Interviewer: The target is a DUF1905 domain-containing protein from Saccharomonospora, possibly just one domain of it: MITEFDARLWVWDPERRDSWMFATLPEDLAEDIRALAGPRRGFGSSRVRVGIGATRWSTSVFPDRTRGYLLPVKRAVRRAEGLRPGDVATVSLELLEL

The starting antibody Fv, numbered sequentially along each chain, is: VH: QVQLQQSGADLVRPGASVKLSCTASGFTITSDYIHWVKQRPEQGLEWIGRIDPKYNRPKYAPKFQDKATLTADTSSNTAYLQLSSLTSEDTAVYYCGRFGEDDSWGQGTTLTVSS VL: DIVMTQSQKLMSTSVGDRVSITCKASQIVILLVAWYQQKPGQSPKPLIYLATNRFTGVPDRFTGSGSGTDFTLTINNVQSDDLADYFCLQEYNPLLTFGAGTKLELK

Designer: All structures and binding changes here are computed predictions, with no measurement to confirm them.

Interviewer: What happens with light-chain Leu50→Tyr + Thr52→Trp?

Designer: In CDR-L2, Leu50 rests against the target's Trp20 and Pro72, while Thr52 hydrogen-bonds to Ser60 and touches Phe62. The variant ranks lower and is dropped. It cannot be placed reliably, so its contacts are unknown, but two large rings may crowd this surface.

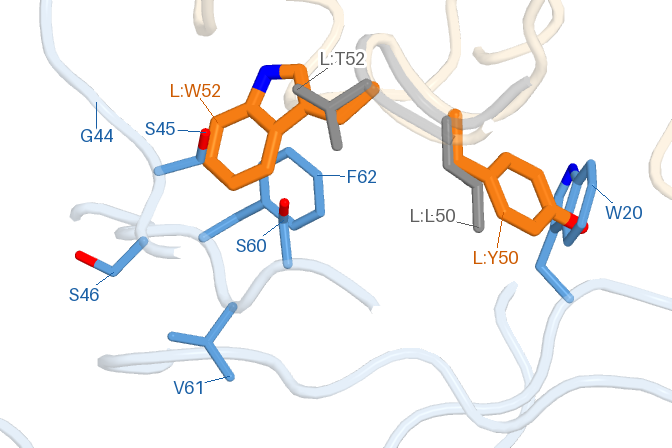
Light-chain Leu50→Tyr + Thr52→Trp overlaid on the parent's pose near the target's Trp20, Ser60 and Phe62, with old side chains gray, new ones orange and target residues blue. Only one of the repeated predictions is pictured each time, with dashes for its possible hydrogen bonds; some don't hold up in repeat predictions, and the text doesn't count them.

Interviewer: And heavy-chain Asp32→Thr + light-chain Ile30→Lys?

Designer: Asp32, in CDR-H1, forms a salt bridge with the target's Arg75, though it lies near the like-charged Asp18. Ile30, in CDR-L1, contacts Trp12 and Asp64. The predicted effect is negative, so the parent stays. The binding mode is uncertain; removing an acid and adding a base may suit this arginine-rich site poorly.

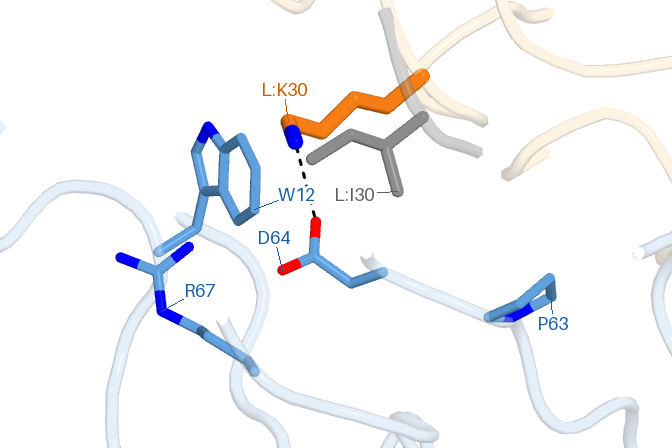
Light-chain Ile30→Lys with the target's Trp12, Pro63 and Asp64.

Interviewer: What about light-chain Leu32→Phe?

Designer: This CDR-L1 leucine lies against the target's Trp12 and Trp20. The variant is superior by the score and becomes the parent. Phenylalanine keeps both contacts and reaches Phe22. Fuller packing in this aromatic cluster probably outweighs the loss of light-chain Asn53's hydrogen bond to Arg47.

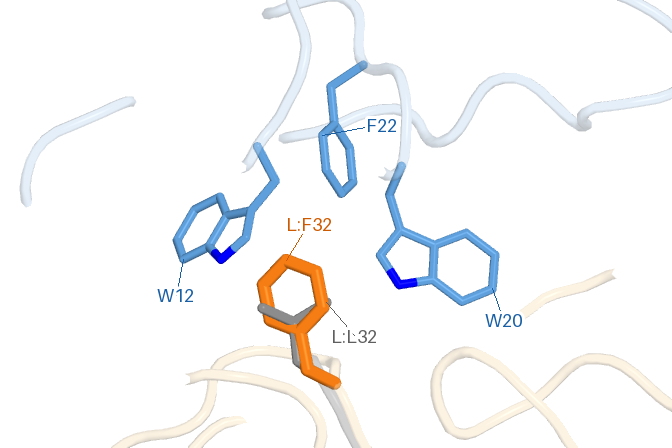
Light-chain Leu32→Phe with the target's Trp12, Trp20 and Phe22.

Interviewer: How does heavy-chain Tyr33→Val fare?

Designer: Tyr33, in CDR-H1, leans on Arg16 in a target loop. Predicted binding is improved, and valine is carried forward. It touches Asp18 instead. Heavy-chain neighbours also engage: Asp32's backbone hydrogen-bonds to Arg17, His35 bonds to Asp18, and Arg50 meets Arg16. The smaller side chain seems to let the loop settle closer.

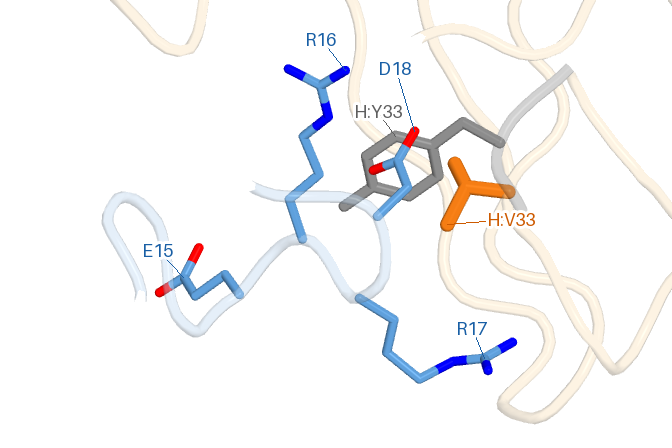
Heavy-chain Tyr33→Val with the target's Arg16, Arg17 and Asp18.

Interviewer: What does heavy-chain Ser31→Asp do?

Designer: Ser31, also in CDR-H1, only grazes the target's Arg17. The variant ranks about level, and the parent stands. Asp31 hydrogen-bonds to Arg75 through its backbone, but its charge finds no salt bridge, which may be why little changes.

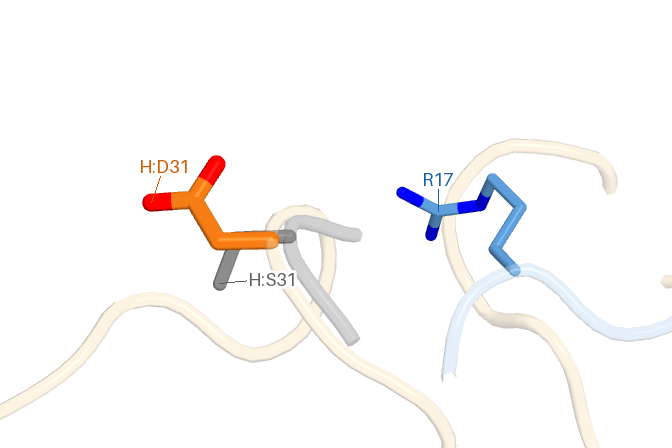
Heavy-chain Ser31→Asp with the target's Arg17.

Interviewer: And light-chain Leu31→Val?

Designer: Leu31, in CDR-L1, touches the target's strand residues Phe22 and Phe62. Predicted binding is essentially unchanged, so leucine stays. Valine keeps only Phe62, and light-chain Ala51 and Ser67 lose their contacts with that ring. This packing appears dispensable.

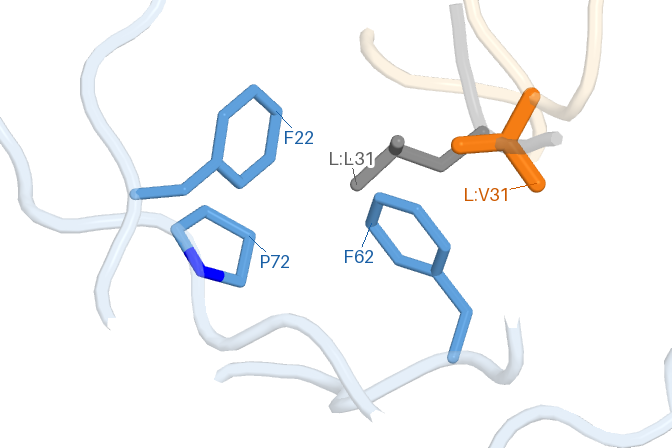
Light-chain Leu31→Val with the target's Phe22, Phe62 and Pro72.

Interviewer: What comes of heavy-chain Asp52→Ala + Glu101→Asp?

Designer: Asp52, in CDR-H2, forms a salt bridge with the target's Arg17. Glu101, in CDR-H3, contacts Trp20 and Lys74 and hydrogen-bonds to Arg75's backbone. The variant is far inferior by the score and is discarded. No dependable pose emerges. Losing the Arg17 charge partner is a plausible cause, though the pair does not isolate it.

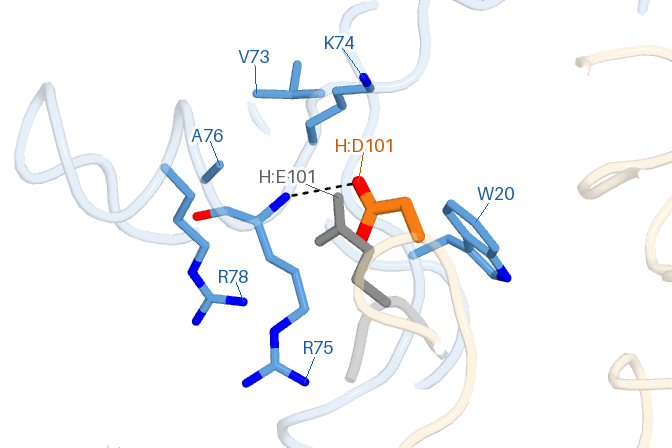
Heavy-chain Glu101→Asp with the target's Trp20, Lys74 and Arg75.

Interviewer: What about heavy-chain Ser31→Val?

Designer: The parent still has serine there, brushing the target's Arg17. The predicted effect is neutral, and valine is not kept. It makes the same backbone bond to Arg75 that aspartate does, suggesting that the side chain matters little on its own.

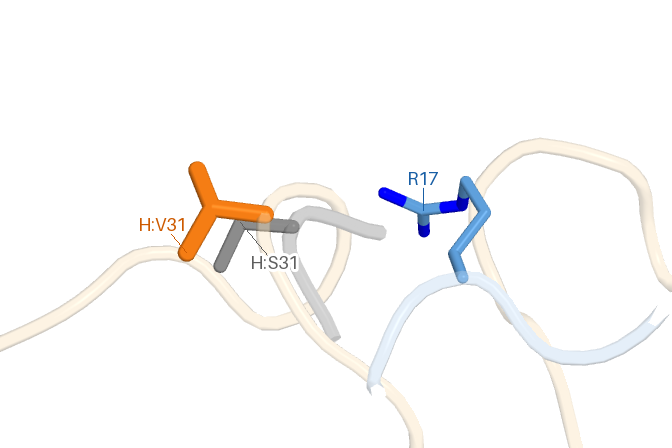
Heavy-chain Ser31→Val with the target's Arg17.

Interviewer: And heavy-chain Ser31→Asp + light-chain Leu31→Gln?

Designer: The serine skims the target's Arg17, and the leucine touches Phe22 and Phe62. This variant ranks higher and becomes the parent. Asp31 lies loosely by Arg17 and Arg75, and Gln31 keeps Phe62. In the light chain, Ile30 gains Phe62, Ala51 and Ser67 lose it, and Thr52 loses its bond to Ser60. Aspartate alone is neutral, pointing to glutamine or the combination, but the contacts do not explain the gain.

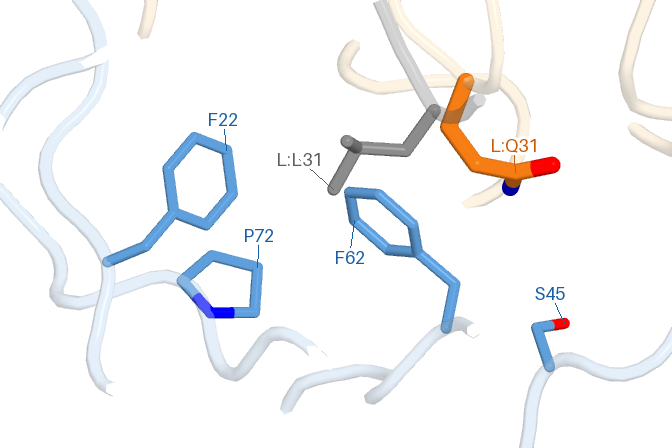
Light-chain Leu31→Gln with the target's Phe22, Ser45 and Phe62.

Interviewer: How about heavy-chain Glu101→Asp + light-chain Asn53→Asp?

Designer: In this parent, Glu101 touches the target's Trp20, pairs with Lys74 and bonds to Arg75's backbone. Asn53, in CDR-L2, hydrogen-bonds to Arg47 and Thr59. The pair is expected to help, and both carry forward.

Asp101 gives up the Lys74 salt bridge but keeps the other contacts and packs against Arg75. Asp53 holds Thr59 and forms a salt bridge with Arg47. Heavy-chain Asp102 also packs against Arg75, and light-chain Thr52 regains Ser60. The new charge pair may contribute, though neither mutation is isolated. Asp101's tolerance here casts more suspicion on the earlier heavy-chain Asp52→Ala.

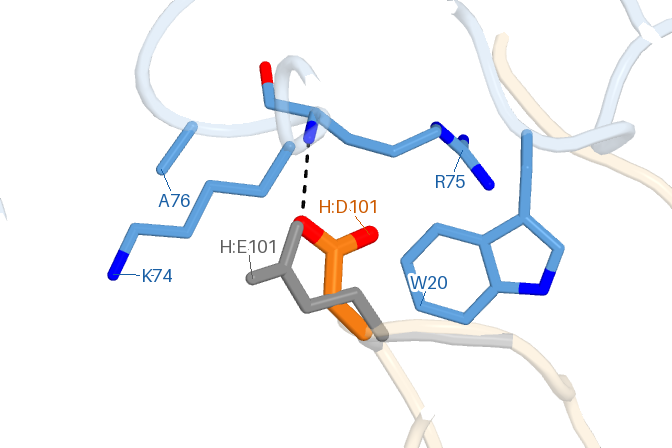
Heavy-chain Glu101→Asp with the target's Trp20, Lys74, Arg75 and Ala76.

Interviewer: What happens with heavy-chain His35→Gln?

Designer: His35, in CDR-H1, hydrogen-bonds to the target's Asp18. The two rank about equally, so histidine stays. Glutamine makes the same bond and seems a fair substitute, although light-chain Tyr92 loses its backbone bond to Trp12.

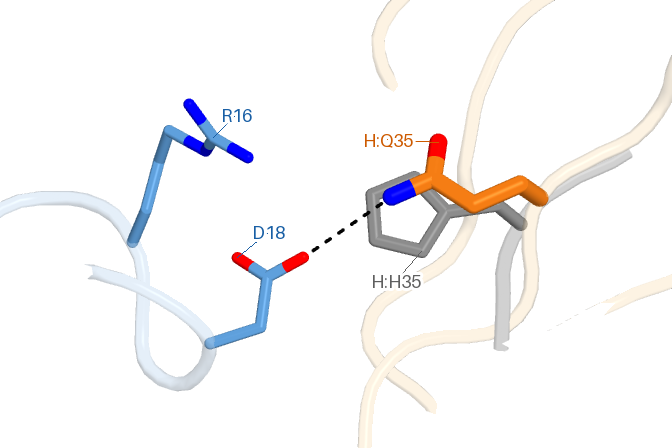
Heavy-chain His35→Gln with the target's Arg16 and Asp18.

Interviewer: And light-chain Leu50→Glu + Glu91→Ile?

Designer: Leu50 sits against the target's Trp20 and Pro72, while Glu91, in CDR-L3, hardly reaches Arg16 and Trp20. Predicted binding is sharply reduced, and the parent is retained.

Glu50 makes only glancing contacts. Ile91 touches Trp20 and bonds to Arg16 through its backbone. Despite new polar contacts with Lys74 and Arg75, light-chain Tyr49 and heavy-chain Asp101 both lose Trp20, and heavy-chain Arg50 loses Arg16. A charge on this hydrophobic patch probably disrupts packing, but removing the acid near Arg16 could also matter.

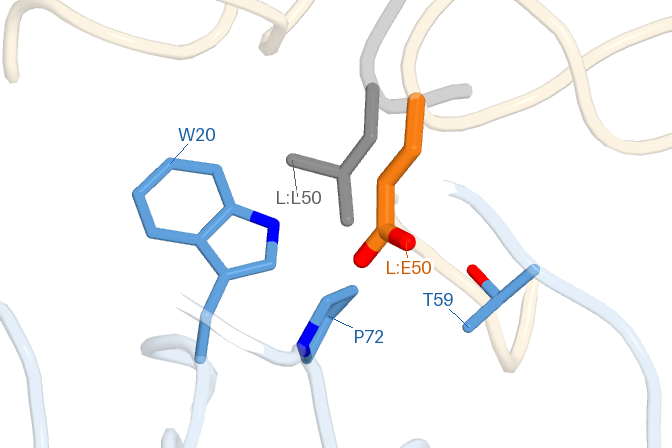
Light-chain Leu50→Glu with the target's Trp20, Thr59 and Pro72.

Interviewer: What about heavy-chain Asp102→Glu + light-chain Thr52→Asn?

Designer: Asp102, in CDR-H3, forms salt bridges with Arg75 and Arg79 on a target helix, and Thr52 bonds to Ser60. The predicted effect is negligible, so neither is adopted. Glu102 still touches Arg75 but pairs only with Arg79, while Asn52 bonds to both Ser45 and Ser60. The changes may offset each other, or both may be minor.

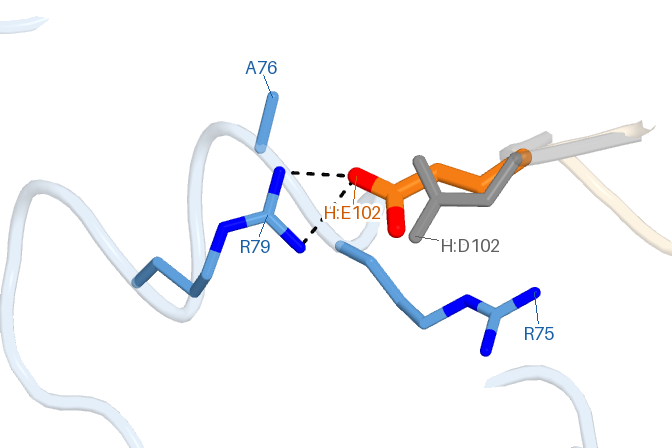
Heavy-chain Asp102→Glu with the target's Arg75, Ala76 and Arg79.

Interviewer: And heavy-chain Asp102→Glu + light-chain Glu91→Asp?

Designer: Asp102 again starts paired with both helix arginines, and Glu91 sits at the fringe of the target's Arg16 and Trp20. The predicted effect is positive, making this the parent.

Asp91 forms a salt bridge with Arg16. Glu102 packs against both arginines and pairs with Arg79. Heavy-chain Asp31's backbone and Asp32's acid also engage Arg79, and Asp101 bonds to Ala76's backbone. Since Glu102 brings no gain alongside Asn52, the shorter acid's fit to Arg16 is an appealing explanation, but the mutations may cooperate.

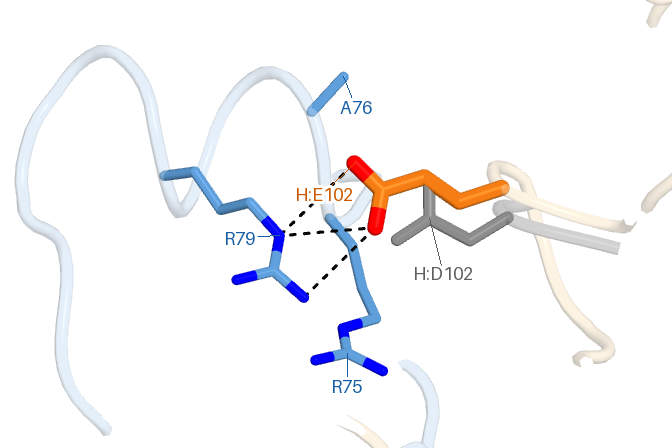
Heavy-chain Asp102→Glu beside the target's helix residues Arg75, Ala76 and Arg79.

Interviewer: What does heavy-chain Gly100→Phe + light-chain Phe32→Ser do?

Designer: Gly100, in CDR-H3, scarcely meets the target's Trp20, while Phe32 nestles among Trp12, Trp20 and Phe22. The variant ranks far lower and is set aside.

Phe100 reaches Arg16, Asp18 and Trp20, but Ser32 holds no stable contact. Light-chain Asp91 loses its salt bridge, light-chain Ser67 its bond to Phe43, and heavy-chain Glu102 its packing against Arg79. Vacating the aromatic cluster is probably costly, and the new ring may also displace its neighbours.

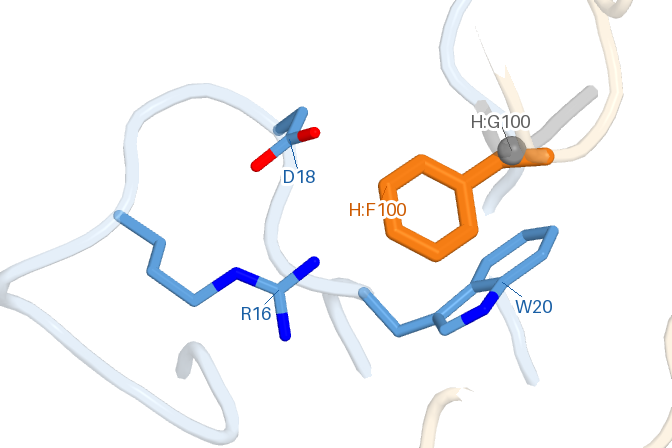
Heavy-chain Gly100→Phe with the target's Arg16, Asp18 and Trp20.

Interviewer: Which design comes out on top?

Designer: The current parent, which ranks far higher than the start and has a confidently predicted interface. It carries heavy-chain Ser31→Asp + Tyr33→Val + Glu101→Asp + Asp102→Glu and light-chain Leu31→Gln + Leu32→Phe + Asn53→Asp + Glu91→Asp.

Its sequence is: VH: QVQLQQSGADLVRPGASVKLSCTASGFTITDDVIHWVKQRPEQGLEWIGRIDPKYNRPKYAPKFQDKATLTADTSSNTAYLQLSSLTSEDTAVYYCGRFGDEDSWGQGTTLTVSS VL: DIVMTQSQKLMSTSVGDRVSITCKASQIVIQFVAWYQQKPGQSPKPLIYLATDRFTGVPDRFTGSGSGTDFTLTINNVQSDDLADYFCLQDYNPLLTFGAGTKLELK

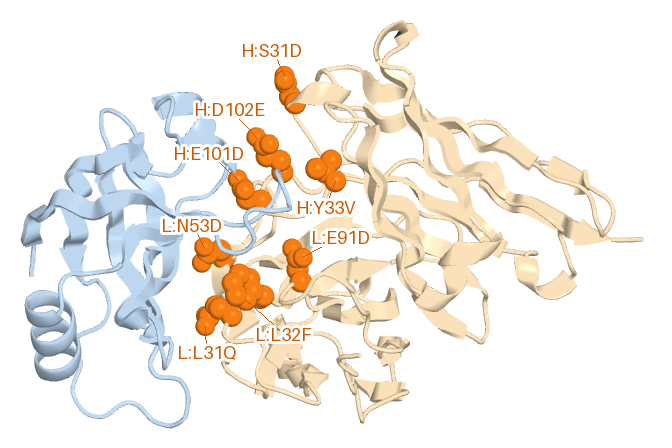
The final complex, with the target pale blue, the binder pale orange and side chains that differ from the start as orange spheres.

Interviewer: What does this target want from a binder?

Designer: The predictions favor hydrophobic packing surrounded by well-placed acids. Light-chain Phe32 fills the cluster of Trp12, Trp20 and Phe22, supported by Ile30, Tyr49, Leu50 and Tyr92 of the same chain. Acids answer the target's arginines: light-chain Asp91 for Arg16, light-chain Asp53 for Arg47, heavy-chain Asp52 for Arg17, and heavy-chain Asp32 and Glu102 for Arg75 and Arg79. Heavy-chain Asp101 holds the helix backbone.

Beside the target's Asp18, they favor compact valine at heavy-chain 33 and accept either histidine or glutamine as a hydrogen-bond partner at heavy-chain 35. Position 31 of each chain is tolerant.

The cautions all come from paired mutations, so individual blame is uncertain. The predictions disfavor large rings at light-chain 50 and 52 together, a charge at light-chain 50, lysine at light-chain 30, a small polar residue at light-chain 32, bulk at heavy-chain 100, and removing the acids that face the target's arginines.